# A nanobody interface with a DUF488 domain-containing protein

## The starting design

The starting design was a 119-residue nanobody (VHH) modelled against a DUF488 domain-containing protein. Every gain, loss and unchanged result below is a computational estimate, as are the structures; none was measured.

Target sequence: MGIRIVRLGSERSPDEGPRIGTVRRPPRGVPRTEFARQNWYDLWYPNLAPSVETMKLGQQAGDAAKWQIFAKRFLAEMRQPDAARTIALLATLSHHANFSLGCYCQDESRCHRSILRTLLKDCQASILS

Starting nanobody: QVQLQESGGGLVQAGGSLRLSCAASGSISSIYLMGWYRQAPGKLRELVAAIYSSGSTDYADSVKGRFTISRDNAKNTVYLQMNSLKAEDTAVYYCNAVLIVRGDLYDYWGQGTQVTVSS

In silico complex, binder last:
């Protein structure tokens, strides 16, 4: 039982469970009825995505120095009660169910999903990949 | 709680090469990325190159094609190979490590190593 951290749109694992899109915006040019079939996500959950302001910083971050500013802002947003409680809830559920969290970026290390991975680990989540 | 030890700086003629090293020790398991910054007299510190835990790299536009960052995980050491050096590359070069621990971001800095490029 556990969480996979995935790139939205990637091929599904056979036992992946629900794919949760931790993104602010839907995939461009895709009808909503196709989101699950095209492996984008089964459930939209923007509450674990960067805010609009923080997302703009990440989109404009062309280097590691700017990425650090983005990461600090996102970490502060994830400390807010709703986000922090959701992370703790998902970490607990990860011992009893399979599911995945994802975002669009190709490189996880430059995406907020890498930060979510760390936060889930700190909450003792079961993380498969 | 991470210590960074830089080496490899010095005096070199324009067009020459140097290789900087930065060895990390201490609580290194949480290092998210490492990099090199530089600061010339009277200028702001600027990013030169960075390498993420994934192996992805960033370079300042002014050094692309001339500098290469690489990592030796067995030695917890990051290298900056600097080729085709110019007078404008003269600066103190600082190693940087970024950690995310228990929801907080920390960064650590080396003491700096002088690189001087003579014309």
């Amino acid at each position: 039982m556990g969480i996979r951290i995935v790139r939205l749109g990637s091929e599904r694992s056979p036992d992946e469970g629900p794919r949760i899109g931790t993104v602010r915006r839907p995939p461009r040019g895709v009808p909503r009825t196709e989101f699950a079939r095209q492996n984008w996500y089964d459930l939209w959950y923007p509450n674990l995505a960067p805010s609009v302001e923080t997302m703009k910083l990440g989109q404009q971050a062309g280097d590691a120095a700017k990425w650090q500013i983005f990461a600090k802002r996102f970490l502060a947003e994830m400390r807010q009660p709703d986000a922090a409680r959701t992370i703790a809830l998902l970490a607990t559920l990860s011992h009893h169910a399979n599911f995945s969290l994802g975002c669009y970026c190709q490189d996880e290390s430059r995406c907020h999903r890498s930060i979510l991975r760390t936060l889930l680990k700190d909450c003792q989540a079961s993380i498969l990949s | 709680q991470v210590q960074l030890q830089e080496s490899g700086g010095g005096l070199v003629q324009a067009g020459g090469s140097l290789r900087l090293s930065c060895a990390a020790s201490g609580s290194i398991s949480s290092i998210y990325l490492m990099g090199w910054y530089r600061q010339a007299p009277g200028k702001l510190r600027e990013l030169v190159a960075a390498i993420y835990s994934s192996g992805s790299t960033d370079y300042a536009d002014s050094v692309k094609g001339r500098f290469t960052i690489s990592r030796d995980n067995a030695k917890n050491t990051v290298y900056l190979q600097m080729n085709s050096l110019k007078a404008e590359d003269t600066a103190v070069y600082y190693c940087n490590a970024v950690l995310i621990v228990r929801g907080d971001l920390y960064d650590y800095w080396g003491q700096g190593t002088q690189v001087t490029v003579s014309s």

Residues are numbered sequentially along each chain, not by an antibody scheme. The nanobody lay across a largely helical surface. Its CDR1 reached target Trp67 and Ser114, while CDR2 met Ala64, Trp67 and the polar stretch from Asp107 to Arg110. CDR3 extended over target Gln68, Lys72 and Leu75 toward Arg79 and Asp122. Each step changed the binder and was compared with the current lead, initially this design.

## CDR2 and the CDR3 flank

Step 1 changed serine 56 to tyrosine and leucine 105 to aspartate. The serine had hydrogen-bonded to target Asp107, and the leucine had packed against target Lys72. The pair was predicted to weaken binding greatly and was dropped. Tyr56 bonded to target Arg110 instead, Asp105 made no stable contact, and the nanobody shifted, pulling its Tyr32 off target Trp67. Added bulk at 56 or lost packing at 105 could have been responsible.

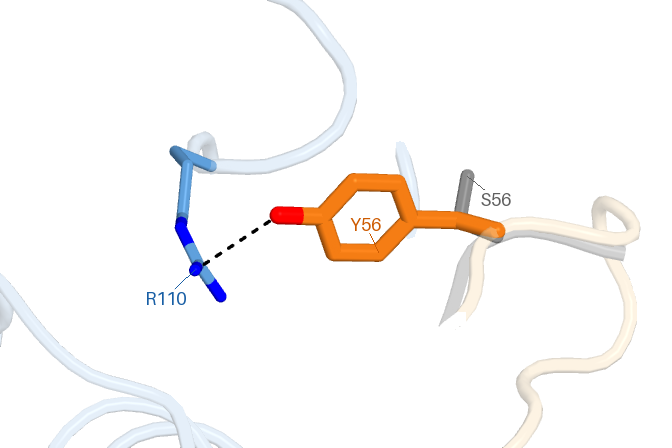
Serine 56 to tyrosine near target Arg110, with the old binder laid onto the new pose; in close-ups, old side chains are gray, new ones orange and target residues blue. Dashes in these pictures mark polar contacts in a single prediction; only those that persist from model to model count as bonds in the text.

Step 2 combined tyrosine 52 to leucine with leucine 105 to isoleucine. Tyr52 had rested against target Ala64, Trp67, Ser109 and Arg110, and Leu105 against Lys72. The variant underperformed badly in silico and could not be placed reliably on the target. Losing a broad aromatic ring was a plausible cause, although the two changes were not separated.

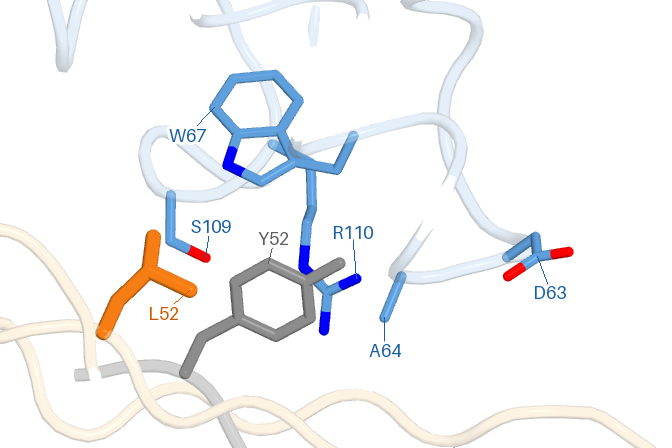
Tyrosine 52 to leucine, with target Ala64, Trp67, Ser109 and Arg110.

Step 3 changed serine 56 to alanine and asparagine 96 to arginine. The serine had bonded to target Asp107, whereas the asparagine only grazed target Gln68. Binding was predicted to be severely impaired, and no dependable pose emerged. Alanine lacks the hydroxyl needed for that bond, but the long, charged arginine may also have interfered.

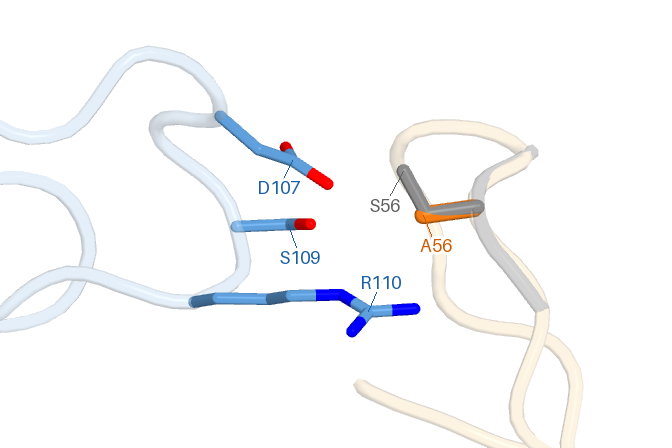
Serine 56 to alanine, laid onto the earlier pose beside target Asp107, Ser109 and Arg110.

Step 4 paired aspartate 58 to glutamate with leucine 105 to aspartate. Asp58 had touched target Asp63, bonded to the Ala64 backbone and formed a salt bridge with Arg110; Leu105 had contacted Lys72. This variant underperformed in silico, leaving the starting design in the lead. Glu58 kept the salt bridge but lost the backbone bond, and Asp105 again found no partner. The pose shifted much as in step 1, suggesting that the shared Asp105 contributed to the movement.

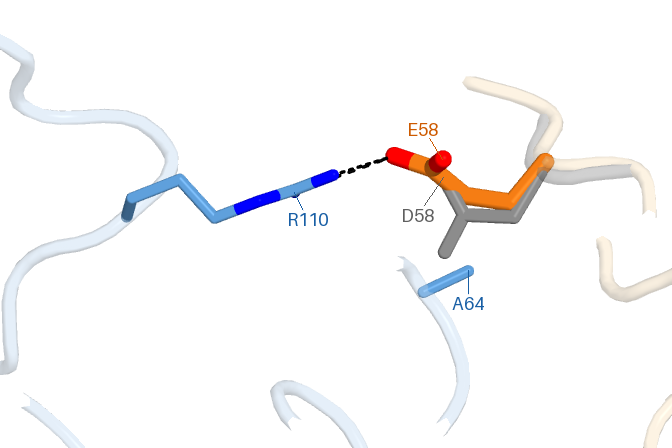
Aspartate 58 to glutamate near target Ala64 and Arg110, with the old binder laid onto the new pose.

## Around target Trp67 and Arg79

Step 5 changed tyrosine 52 to phenylalanine and aspartate 104 to arginine. Tyr52 had occupied the patch around target Trp67, and Asp104 had formed a salt bridge with target Arg79. The pair was predicted to improve binding, and both changes entered the current lead. Phe52 still packed against target Ala64, Trp67 and Ser109, suggesting that the hydroxyl was dispensable. Arg104 lay against Arg79 despite their like charges. These contacts did not explain the gain, and neither change could be credited alone.

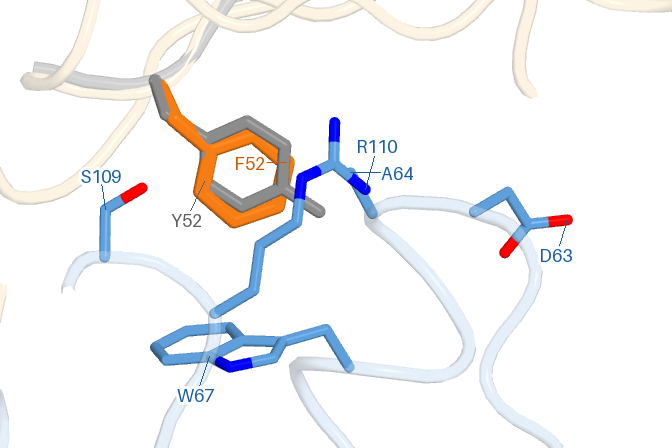
Tyrosine 52 to phenylalanine, with target Ala64, Trp67, Ser109 and Arg110.

Step 6 changed tyrosine 32 to histidine. In the current lead, this tyrosine packed against target Trp67 and Ser114 and hydrogen-bonded to the latter. The variant outperformed the lead in silico and replaced it. His32 kept both packing contacts but not the bond. Elsewhere, binder Tyr37 gained a hydrogen bond to target Gln68, and Arg104 stopped packing on target Arg79. The smaller ring may have let the surfaces settle together more comfortably.

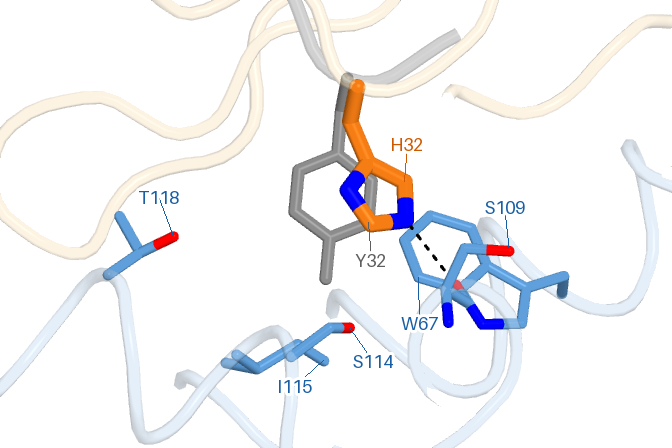
Tyrosine 32 to histidine, with target Trp67, Ser109, Ser114, Ile115 and Thr118.

Step 7 changed serine 54 to asparagine and glycine 103 to valine. Ser54 had bonded to target Asp107 and Ser109, and the Gly103 backbone to target Arg79 and Asp122. Predicted binding was essentially unchanged, so neither was retained. Asn54 preserved both bonds. Val103 added packing against target Leu75, Met78, Arg79 and Leu119 but lost the Asp122 bond, possibly an even trade.

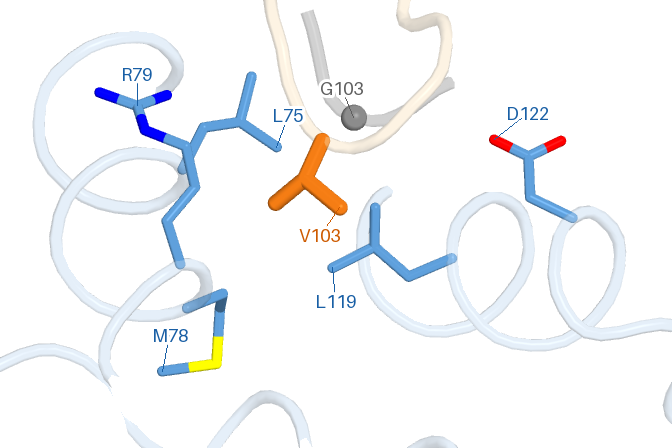
Glycine 103 to valine, with target Leu75, Met78, Arg79, Leu119 and Asp122.

## CDR2 around target Asp107 and Arg110

Step 8 changed only serine 54, the partner of target Asp107 and Ser109, to aspartate. This was predicted to weaken binding and was not kept. Asp54 still bonded to Ser109, but it replaced a hydrogen bond to Asp107 with a nearby negative charge. Repulsion between the carboxylates was the likely cost.

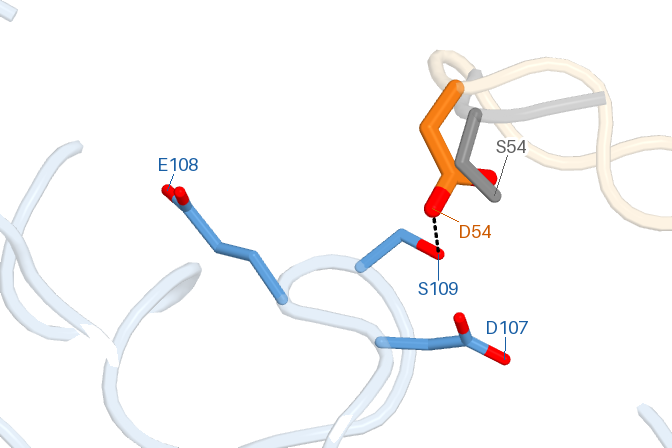
Serine 54 to aspartate, beside target Asp107, Glu108 and Ser109.

Step 9 combined serine 54 to aspartate with leucine 105 to isoleucine, altering the contacts with target Asp107 and Ser109 and with Lys72, respectively. In silico, the variant underperformed the current lead by a wide margin. Asp54 again faced a like charge. Ile105 touched target Ala71, Lys72 and Leu75, but binder Ile100 lost Leu75 and Tyr37 lost its bond to Gln68. Since Asp54 alone had cost less, the isoleucine probably added to the penalty, perhaps by displacing its neighbours.

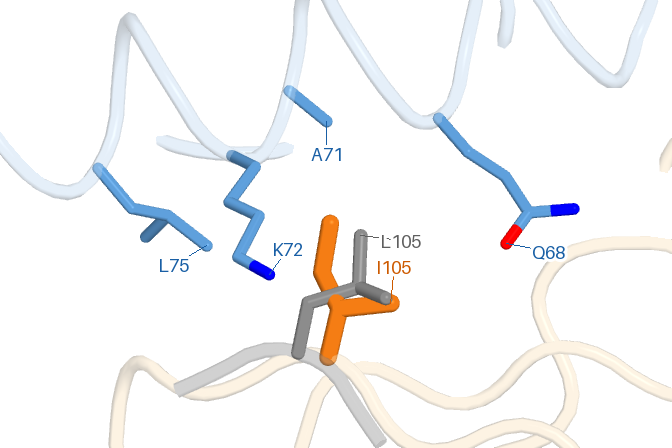
Leucine 105 to isoleucine, with target Gln68, Ala71, Lys72 and Leu75.

Step 10 changed serine 56 to isoleucine. In the current lead, the serine bonded to both target Asp107 and Arg110. The change was predicted to impair binding sharply, and the complex had no reliable arrangement. A branched hydrocarbon cannot supply the hydroxyl's bonds and probably suited this charged site poorly.

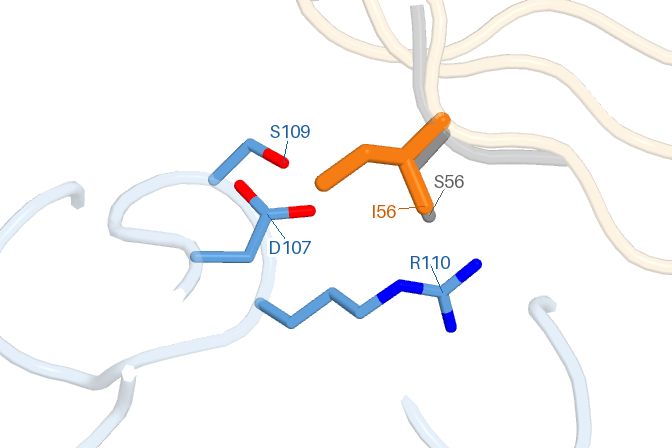
Serine 56 to isoleucine, laid onto the earlier pose beside target Asp107, Ser109 and Arg110.

Step 11 changed phenylalanine 52 to isoleucine, replacing a ring that by then contacted target Ala64, Trp67, Ser109 and Arg110. The variant heavily underperformed in silico, with no trustworthy pose. Together with step 2, this suggested that the site needed a flat aromatic surface and that hydrophobicity alone was insufficient.

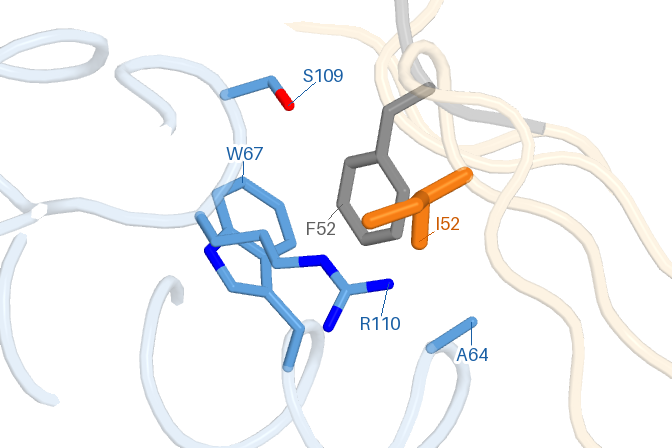
Phenylalanine 52 to isoleucine, with target Ala64, Trp67, Ser109 and Arg110.

Step 12 tested serine 56 to tyrosine by itself, again at the residue linking target Asp107 and Arg110. A large weakening of binding was predicted. Tyr56 lost both bonds and merely brushed target Ser114, while binder Leu33, Leu47 and Thr57 lost contacts with target Ala64, Asp63 and Arg110, respectively. Tyrosine has a hydroxyl, but its ring probably held that group too far out.

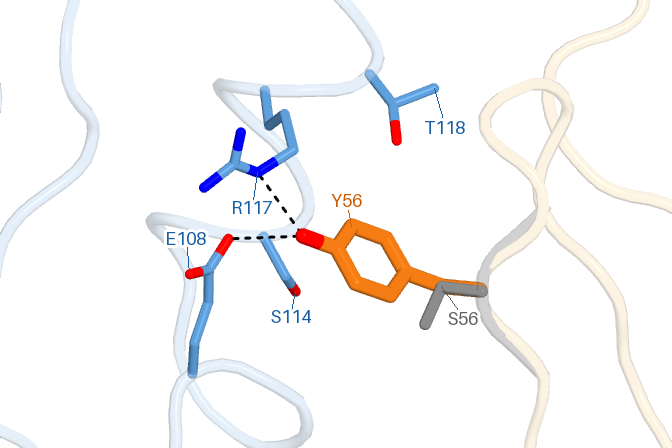
Serine 56 to tyrosine near target Glu108, Ser114, Arg117 and Thr118, with the old binder laid onto the new pose.

Step 13 changed aspartate 58 to leucine. The aspartate had touched target Asp63 and engaged both the Ala64 backbone and Arg110. This variant was predicted to impair binding substantially. Leu58 packed against target Gly62, Asp63 and Arg110, and binder Tyr37 lost its bond to target Gln68. Nonpolar packing apparently could not replace a salt bridge and a hydrogen bond.

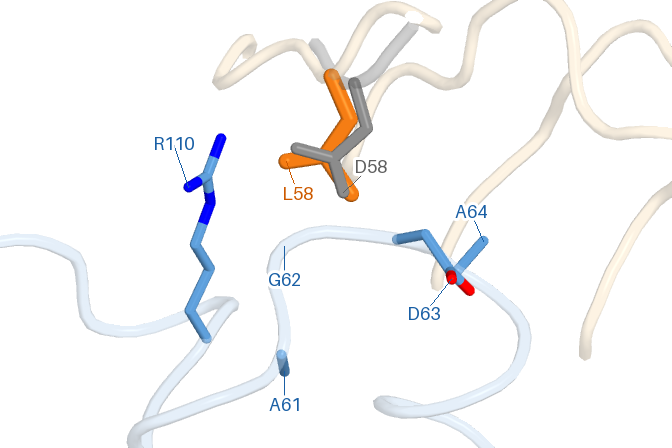
Aspartate 58 to leucine, with target Gly62, Asp63, Ala64 and Arg110.

Step 14 changed phenylalanine 52 to asparagine and threonine 57 to phenylalanine. Phe52 had covered the target's Trp67 patch, and the Thr57 backbone had bonded to target Arg110. The pair underperformed severely in silico and yielded no credible placement. This fitted the earlier results of removing the ring at 52, although the effect of Phe57 remained unknown.

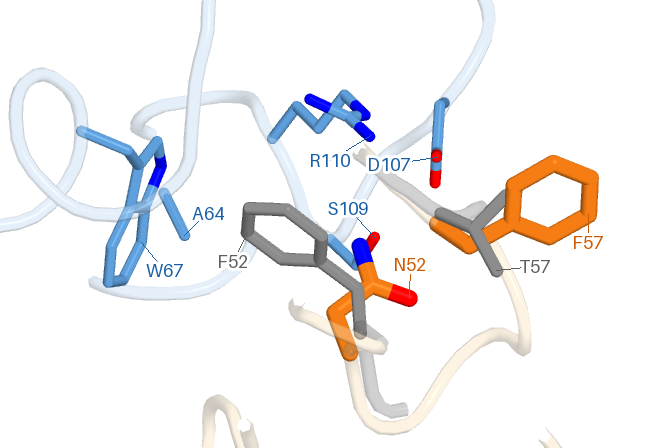
Phenylalanine 52 to asparagine and threonine 57 to phenylalanine, laid onto the earlier pose near target Trp67, Asp107 and Arg110.

Step 15 changed aspartate 58, the partner of target Asp63, Ala64 and Arg110, to glutamine. Binding was predicted to weaken greatly, the pose was uncertain, and the current lead stood. Glutamine is polar but longer and uncharged, so the result suggested that Arg110 was best served by a short, acidic partner.

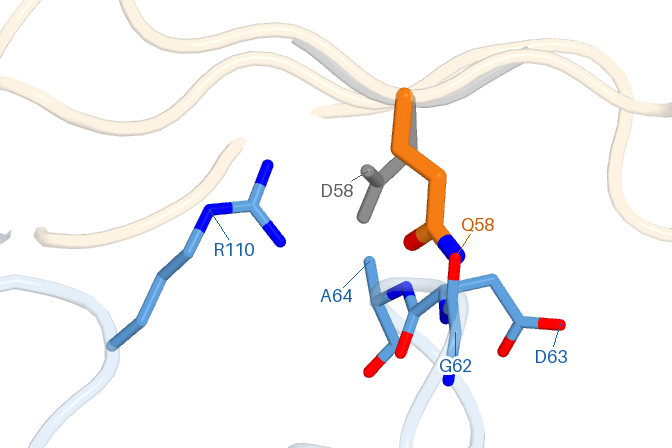
Aspartate 58 to glutamine, laid onto the earlier pose beside target Asp63, Ala64 and Arg110.

## CDR1 and the CDR3 tip

Step 16 changed methionine 34 to valine and glycine 103 to tyrosine. Met34 had no persistent target contact, while the Gly103 backbone bonded to target Arg79 and Asp122. The pair was predicted to strengthen binding and became the current lead. Tyr103 kept the Arg79 bond, lost the one to Asp122, and packed against target Met78, Arg79, Ala84, Ile87 and Leu119. Binder Arg102 gained packing on Asp122, while Leu47 lost touch with target Asp63.

The ring reached parts of this mostly hydrophobic patch that valine had not, which may explain the gain. Val34 made no stable target contact, but an indirect contribution could not be excluded.

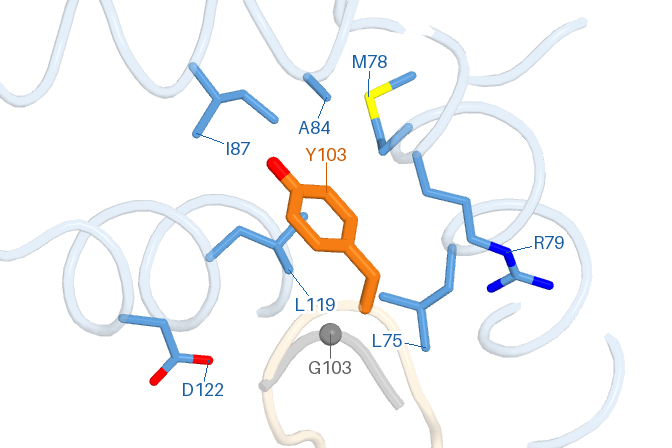
Glycine 103 to tyrosine, with target Met78, Arg79, Ala84, Ile87, Leu119 and Asp122.

## The whole interface

The step 16 design was the best overall. It far outperformed the starting design in silico, with a confidently modelled interface, and carried five new residues: His32, Val34, Phe52, Tyr103 and Arg104.

Final nanobody: QVQLQESGGGLVQAGGSLRLSCAASGSISSIHLVGWYRQAPGKLRELVAAIFSSGSTDYADSVKGRFTISRDNAKNTVYLQMNSLKAEDTAVYYCNAVLIVRYRLYDYWGQGTQVTVSS

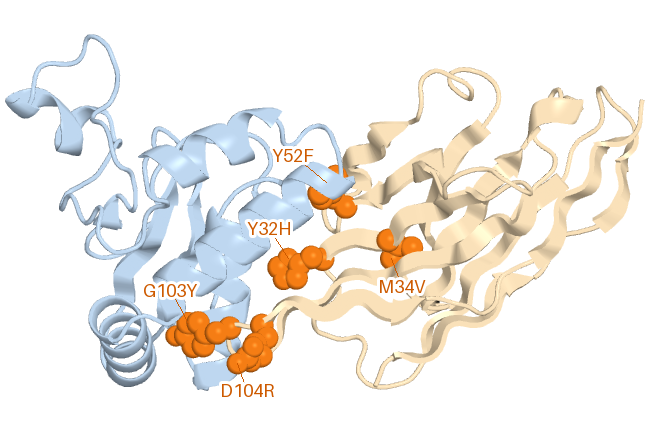
The final complex, with the target pale blue, the binder pale orange and side chains differing from the start as orange spheres.

## What this target wants

The predictions favored an aromatic ring at binder position 52, against target Trp67, surrounded by short polar side chains. Position 54 suited a neutral hydrogen-bonding residue facing target Asp107 and Ser109. Position 56 suited serine, linking target Asp107 and Arg110, and position 58 suited aspartate, paired with Arg110.

Beyond CDR2, they favored histidine over tyrosine at 32, where the final model showed packing on target Trp67, Ser114 and Ile115 and a bond to Thr118. In CDR3, Val98, Ile100 and Leu105 supplied packing along the target helices, and the Arg102 backbone held target Asp122. The best design also filled the patch around target Met78, Ile87 and Leu119 with Tyr103, although this change, like Val34, Phe52 and Arg104, was never tested alone.

The predictions argued against removing the ring at 52, placing a negative charge at 54, or replacing Ser56 or Asp58. Aspartate and isoleucine at 105 were also disfavored, though both appeared only in paired changes.